Edits to an antibody Fv designed against a bacterial TIR domain-containing protein

Target sequence: MKVFISHSHTDTKLAKKVADTLRQAGFEVWDESQLLPGENWAKSIGNALEESDAMVVLLTPSSVHSSYVNNEVGYALGTRKYKGRLIPVIAAPSEQLDREDIPWIFNLEQFQMIHVPNLEQDEEGLKKIAQALKAVA

Starting Fv, numbered sequentially along each chain: VH: EVQLVESGGGLVQPGGSLRLSCAASGFTISSYNMHWVRQAPGKGLEWVAEFERGGHGTYYADSVKGRFTISADTSKNTAYLQMNSLRAEDTAVYYCARHSTWLLPKSLLMAFDYWGQGTLVTVSS VL: DIQMTQSPSSLSASVGDRVTITCRASQSINLFLAWYQQKPGKAPKLLIYSASVLQSGVPSRFSGSRSGTDFTLTISSLQPEDFATYYCQQSESDPFTFGQGTKVEIK

A model of the two together, with the target as the first chain:
Amino acid sequence: MKVFISHSHTDTKLAKKVADTLRQAGFEVWDESQLLPGENWAKSIGNALEESDAMVVLLTPSSVHSSYVNNEVGYALGTRKYKGRLIPVIAAPSEQLDREDIPWIFNLEQFQMIHVPNLEQDEEGLKKIAQALKAVA
Amino acid sequence: EVQLVESGGGLVQPGGSLRLSCAASGFTISSYNMHWVRQAPGKGLEWVAEFERGGHGTYYADSVKGRFTISADTSKNTAYLQMNSLRAEDTAVYYCARHSTWLLPKSLLMAFDYWGQGTLVTVSS
Amino acid sequence: DIQMTQSPSSLSASVGDRVTITCRASQSINLFLAWYQQKPGKAPKLLIYSASVLQSGVPSRFSGSRSGTDFTLTISSLQPEDFATYYCQQSESDPFTFGQGTKVEIK
Repeated sequence: MKVFISHSHTDTKLAKKVADTLRQAGFEVWDESQLLPGENWAKSIGNALEESDAMVVLLTPSSVHSSYVNNEVGYALGTRKYKGRLIPVIAAPSEQLDREDIPWIFNLEQFQMIHVPNLEQDEEGLKKIAQALKAVA
Repeated sequence: EVQLVESGGGLVQPGGSLRLSCAASGFTISSYNMHWVRQAPGKGLEWVAEFERGGHGTYYADSVKGRFTISADTSKNTAYLQMNSLRAEDTAVYYCARHSTWLLPKSLLMAFDYWGQGTLVTVSS
Repeated sequence: DIQMTQSPSSLSASVGDRVTITCRASQSINLFLAWYQQKPGKAPKLLIYSASVLQSGVPSRFSGSRSGTDFTLTISSLQPEDFATYYCQQSESDPFTFGQGTKVEIK
């Protein structure tokens, strides 16, 4: 199972920790840190979305307003191989992220949001993400 | 400006074949799920076929399964519907439609947001 | 397959009337319902998505609502240009199915 990590470009440290944890759990992972200077980034992201079959989306104050994150999530919602394999992760303290900014689609029963407000320091939270992906693998 | 233009409709005998084209402009079809929806004279809308983005799959209504084939040529930004073993009940206007899934700040667009003008297929002796 | 049952099949109303059209899904479709307007000889046009959100450029006299598996399209003050057939359509699961349509005629 190849996992796409959708995140704001300002959350690269969080995304790297998630990616490392998922790779240690045996998943193939794509995230934007794999983009090279001079590369056509739109094409590379498009190819990664086509090749992946699961998504972890990191919901933070910056990502909930990111058009790139919104477009990537839209791709997964409209593609059958991602069905049941889109894992939303609240990766910020509740005082930093308004409930109104979280996309309402993730309040539906088919989505189980993982709350990891201190993701960089929460080893058990990182394991919950990997466990959620294993359960839908 | 997003546009979809169907072509290839016409009069065909029962058992015949016809190929419809849907030329897209203003967007890249490989980024969207492309569909055919038909409407028999005086009747409602009936979904026919889907080409899932990225080439991940093709899907068909039971009424056309095994007879129709949807495809896309990304280099021409064009979707196609190959219709074989045509029957009188296939007589309809055939619309090409783009199905969009867009996460917006406070909502989710999940609908056929753009349609072509349609092309008439008549299956008659 | 999810069946979408529209009512009424047709209705006649005067300019300025409030018009309601209902659509019932045979099972839960959450908020994944769209409404389309089709004028004679024309392609369908998206009016409402996610049960209640107006597409860009659609007049505010159009609105949509949901109660469970029952969905309603409302035109608050019917205009002459609203003479058309209206379709609901679910996007929850394949195949994406349409209601049979409601023809709105202006008296």

All structures and binding outcomes were computed, and none was tested by experiment.

1. Heavy-chain p.Thr101Val + light-chain p.Leu31Lys came out ahead of the starting design in the prediction and became the current lead. In CDR-H3, valine lay against target Gly74, Leu77 and Gly78 as threonine had, with a methyl in place of a hydroxyl that may have suited this nonpolar helix face less well. In CDR-L1, lysine preserved leucine's contact with target Trp104. Heavy-chain Arg53 also gained hydrogen bonds to the backbone of target Gly74 and Tyr75. Neither edit could be credited alone.

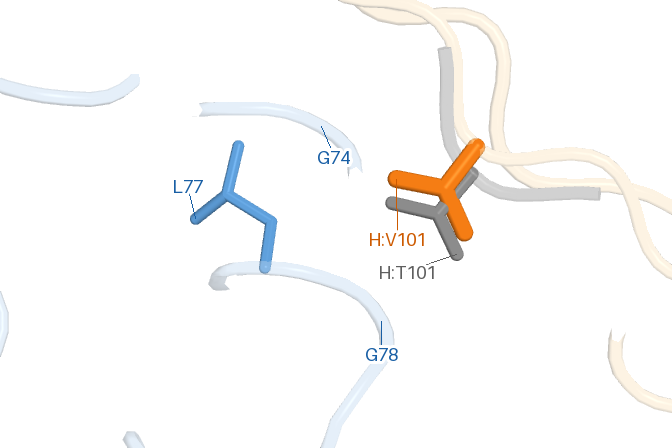
Heavy-chain p.Thr101Val beside target Gly74, Leu77 and Gly78, with the old side chain in gray, the new one in orange and target residues in blue. Throughout, dashed lines are the polar contacts of just the one model drawn; only those that persist from model to model count as bonds in the text.

2. Heavy-chain p.Leu104Met scored level with the current lead and was not kept. This CDR-H3 leucine had no stable contact with the target, and methionine only grazed target Asn70, apparently too little to matter.

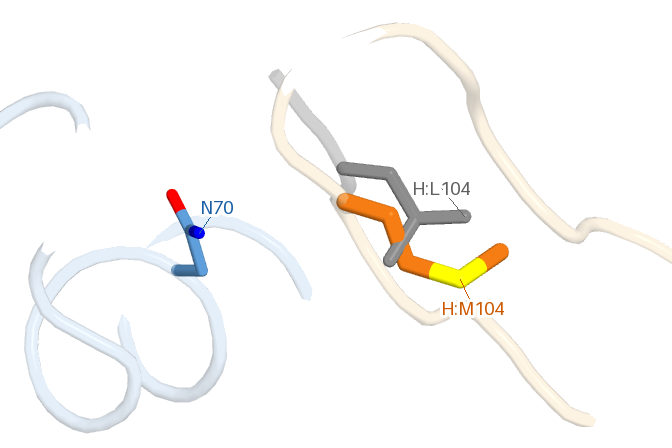
Heavy-chain p.Leu104Met with target Asn70.

3. Heavy-chain p.Val101Ser + light-chain p.Asn30Met ranked far worse than the current lead. Valine had covered target Gly74, Leu77 and Gly78, and the CDR-L1 asparagine had rested on target Leu108. The variant could not be placed reliably on the target, so its new contacts were unknown. Loss of nonpolar bulk at heavy-chain position 101 was one possible cause, but the light-chain edit could also have been responsible.

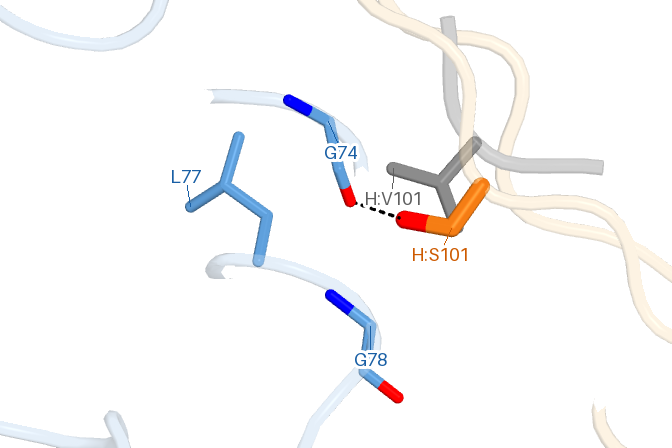
Heavy-chain p.Val101Ser with target Gly74, Leu77 and Gly78.

4. The pairing of heavy-chain p.Tyr59Gln + light-chain p.Phe32Val was computed to be unfavorable. In CDR-H2, glutamine still lay against target Arg80, though without tyrosine's ring. In CDR-L1, phenylalanine had pressed against target Ile105 and Leu108, whereas the shorter valine lost that contact and only brushed target Trp104. Removing either aromatic ring could have contributed.

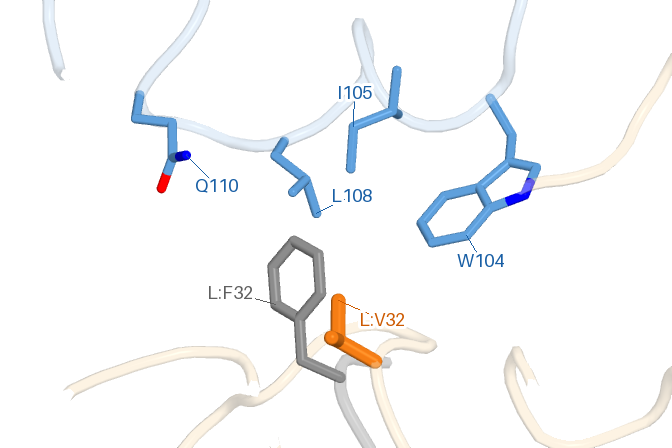
Light-chain p.Phe32Val with target Trp104, Ile105, Leu108 and Gln110.

5. Heavy-chain p.Arg53Met was predicted to weaken binding greatly. The CDR-H2 arginine had leaned on target Tyr75 and hydrogen-bonded to the backbone of target Gly74 and Tyr75. With methionine, no dependable model of the complex emerged. Methionine is also long and flexible, but its side chain cannot donate hydrogen bonds, which suggested that arginine's polar tip helped anchor the Fv.

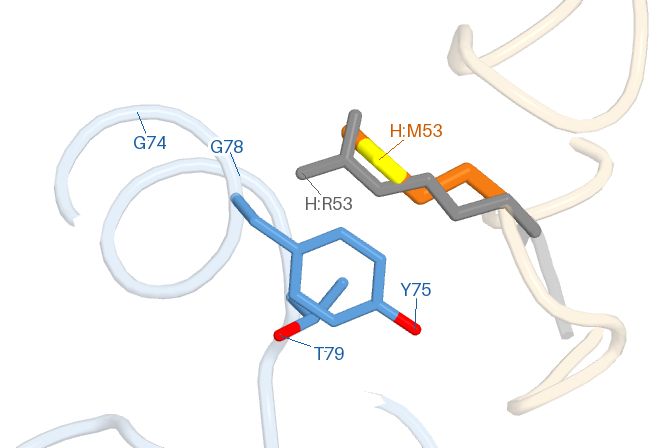
Heavy-chain p.Arg53Met with target Gly74, Tyr75, Gly78 and Thr79.

6. With heavy-chain p.Tyr59Ser, the design scored below the current lead. Serine formed a hydrogen bond to target Arg80 but gave up tyrosine's packing against it. An aromatic ring offers arginine a broad face and a possible cation–π interaction, which the new bond apparently did not replace.

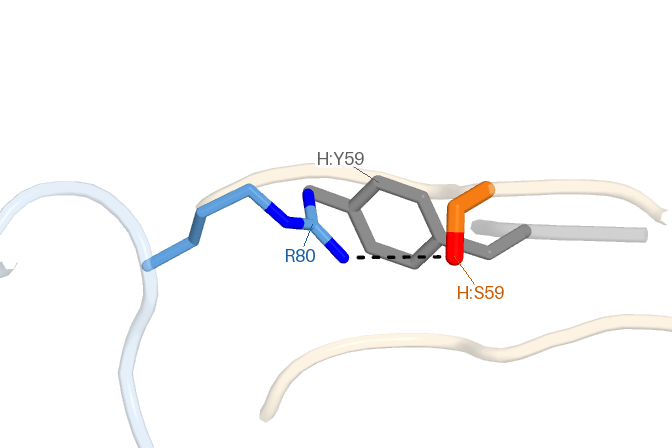
Heavy-chain p.Tyr59Ser with target Arg80.

7. Heavy-chain p.His56Glu + p.Val101Ser came out behind in the prediction. The CDR-H2 histidine had contacted target Glu50, Thr79 and Lys81 and hydrogen-bonded to target Tyr75. Glutamate formed a salt bridge with target Lys81 but engaged none of the others. Serine, unlike valine, only skimmed target Gly74, Tyr75 and Gly78. Both sites thus lost packing, and their shares in the result could not be separated.

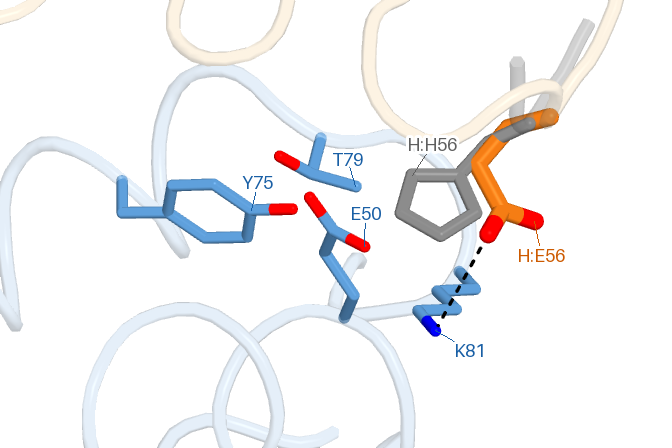
Heavy-chain p.His56Glu with target Glu50, Tyr75, Thr79 and Lys81.

8. Heavy-chain p.Ser107Asp was predicted to strengthen binding and was carried forward in the current lead. The CDR-H3 serine had made only glancing contact with target Trp104, whereas aspartate packed against it and formed a hydrogen bond. Heavy-chain Lys106 gained a backbone-to-backbone hydrogen bond with the same tryptophan, light-chain Ser50 came to rest on it, and heavy-chain Leu103 reached target Phe106. The benefit may therefore have come from a closer fit of the surrounding loops as well as from aspartate itself.

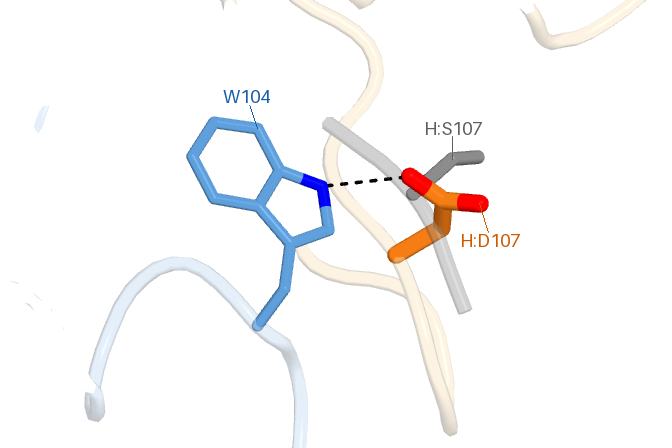
Heavy-chain p.Ser107Asp with target Trp104.

9. Heavy-chain p.Trp102Asn + p.Pro105Gly, both in CDR-H3, ranked better and gave the next current lead. Tryptophan had only grazed target Asn71, and asparagine lightly touched target Asn71 and Gly74. Proline had rested on target His65, while glycine just reached target Asn70 and Pro103. Heavy-chain Lys106 gained a hydrogen bond to the backbone of target Glu100, but heavy-chain Asp107 lost its bond and packing with target Trp104, and heavy-chain Leu103 left target Phe106. A less bulky, more flexible loop may have settled better, although the contacts did not clearly explain the gain.

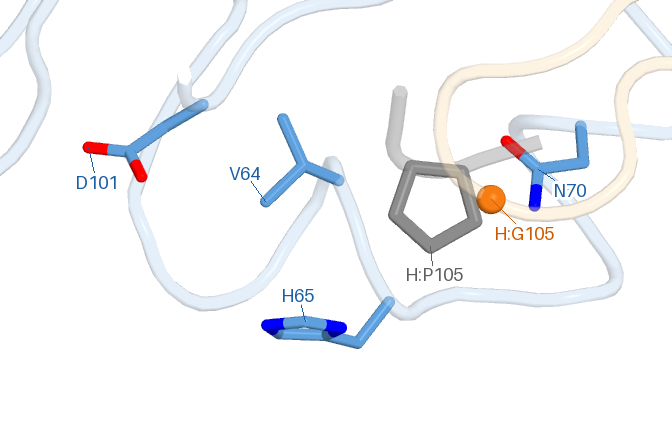
Heavy-chain p.Pro105Gly with target Val64, His65, Asn70 and Asp101.

10. Heavy-chain p.His99Tyr left predicted binding essentially unchanged and was set aside. Neither residue at this CDR-H3 position made lasting contact with the target. Heavy-chain Leu108 picked up contact with target Leu77, without evident benefit.

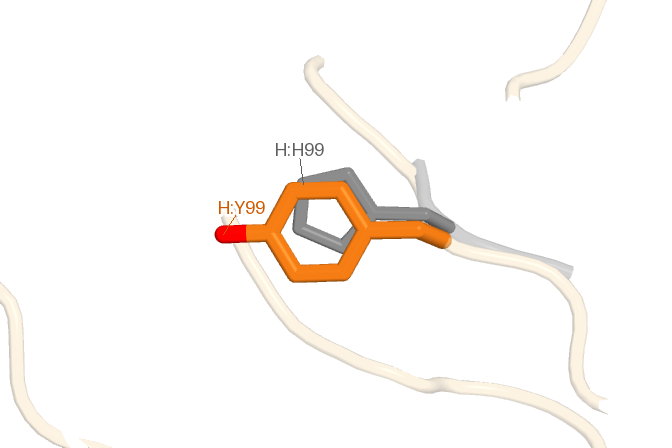
Heavy-chain p.His99Tyr, with no target residue near enough to be drawn.

11. Heavy-chain p.Tyr59Trp + p.Val101Ile ranked about even with the current lead, which was retained. Tryptophan took over tyrosine's contact with target Arg80, and isoleucine covered target Gly74, Leu77 and Gly78 as valine had. Heavy-chain Leu108 again reached target Leu77. Each edit preserved the character of its side chain, and the added bulk brought no net advantage.

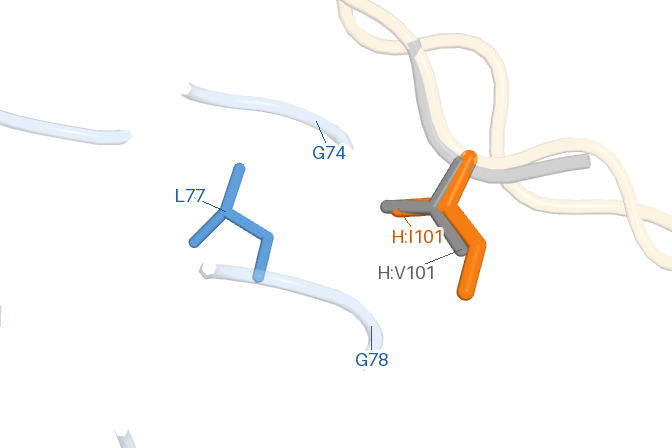
Heavy-chain p.Val101Ile with target Gly74, Leu77 and Gly78.

12. Light-chain p.Val53Thr was computed to be neutral and was not adopted. Neither valine nor threonine engaged the target consistently from this CDR-L2 site. The hydrogen bond from heavy-chain Asp107 to target Trp104 returned, suggesting that this bond alone counted for little.

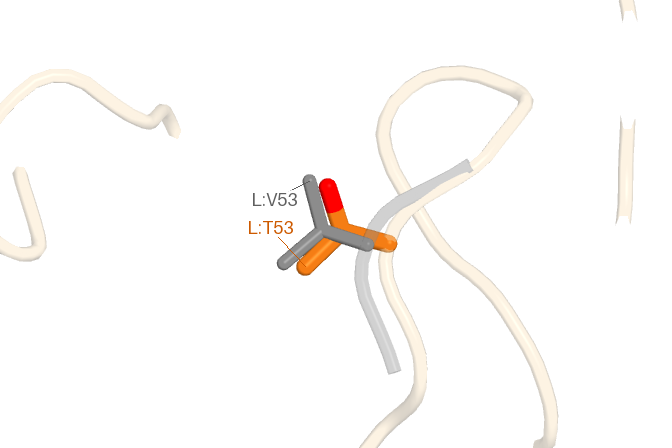
Light-chain p.Val53Thr, with no target residue close enough to be shown.

13. The prediction placed heavy-chain p.Leu103Gln behind the current lead. Glutamine met the same target residues as the CDR-H3 leucine, namely Asn70, Val73 and Pro103, but its amide was probably a poorer match for the nonpolar valine and proline. Heavy-chain Lys106 also lost its hydrogen bond to the target Glu100 backbone and its contact with target Asp101, while heavy-chain Leu108 gained contact with target Leu77.

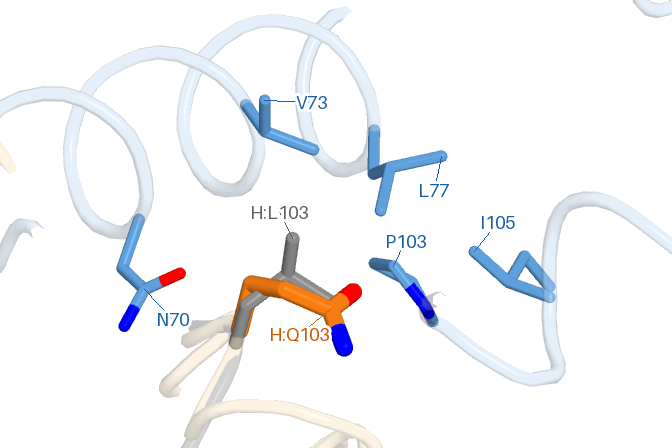
Heavy-chain p.Leu103Gln with target Asn70, Val73, Leu77, Pro103 and Ile105.

14. Light-chain p.Phe32Tyr was predicted to weaken binding. Phenylalanine had fitted against target Trp104, Ile105 and Leu108, of which tyrosine kept only Ile105. Heavy-chain Lys106 again lost its hold on the target Glu100 backbone and on target Asp101. The added hydroxyl may have been too bulky or too polar for this hydrophobic patch.

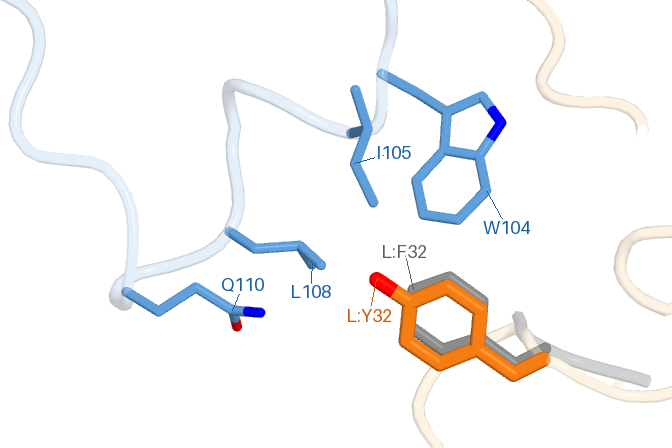
Light-chain p.Phe32Tyr with target Trp104, Ile105, Leu108 and Gln110.

15. Heavy-chain p.Tyr59Phe scored on a par with the current lead and did not replace it. Phenylalanine lay against target Arg80 as tyrosine had. Together with the decline seen for serine, this suggested that the ring mattered and the hydroxyl was dispensable.

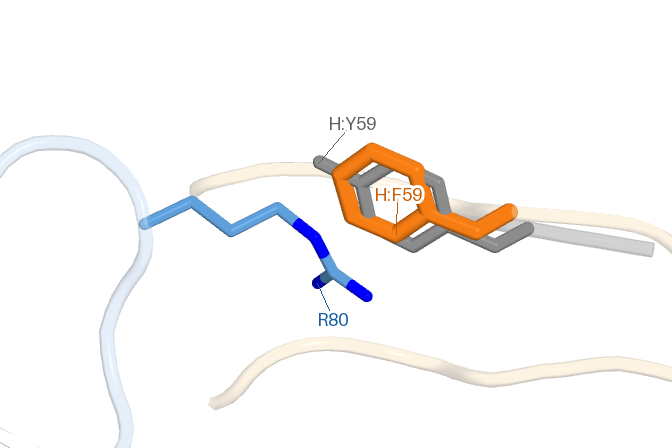
Heavy-chain p.Tyr59Phe with target Arg80.

The best design was variant 9, which carried heavy-chain p.Thr101Val + p.Trp102Asn + p.Pro105Gly + p.Ser107Asp and light-chain p.Leu31Lys. It ranked far better than the starting design, and its interface was predicted with confidence.

Final sequence: VH: EVQLVESGGGLVQPGGSLRLSCAASGFTISSYNMHWVRQAPGKGLEWVAEFERGGHGTYYADSVKGRFTISADTSKNTAYLQMNSLRAEDTAVYYCARHSVNLLGKDLLMAFDYWGQGTLVTVSS VL: DIQMTQSPSSLSASVGDRVTITCRASQSINKFLAWYQQKPGKAPKLLIYSASVLQSGVPSRFSGSRSGTDFTLTISSLQPEDFATYYCQQSESDPFTFGQGTKVEIK

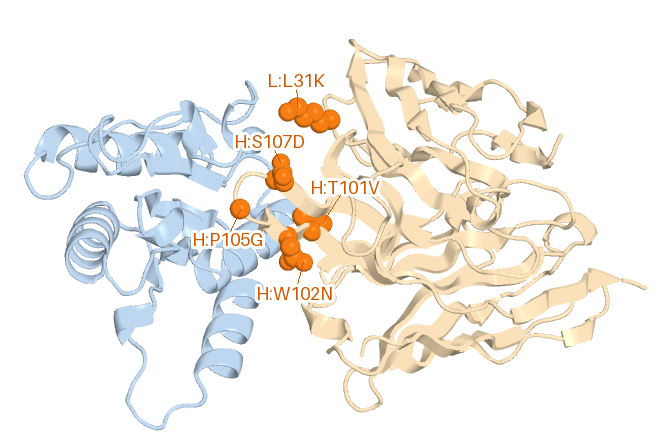
The final complex, with the target in pale blue, the binder in pale orange and side chains that differ from the start as orange spheres.

Around target Gly74 to Lys81, the predictions favored heavy-chain Arg53 as a hydrogen-bond donor to the backbone and an aromatic ring at heavy-chain position 59 against target Arg80. That arginine also formed salt bridges with heavy-chain Glu50 and Glu52 and light-chain Asp94, which were never varied. A branched nonpolar residue at heavy-chain position 101 and histidine at 56 appeared suitable, although both sites were tested only in combined edits.

Nearby hydrophobic surfaces favored heavy-chain Leu103 against target Val73 and Pro103, and light-chain Phe32 against target Trp104, Ile105 and Leu108. In CDR-H3, the predictions also preferred Asp107 and the Asn102–Gly105 pair, with heavy-chain Lys106 bonded to the backbone of target Glu100 and Trp104. They argued against removing the polar tip of heavy-chain Arg53, adding polar groups at heavy-chain position 103 or light-chain position 32, and giving up broad packing for an isolated hydrogen bond or salt bridge.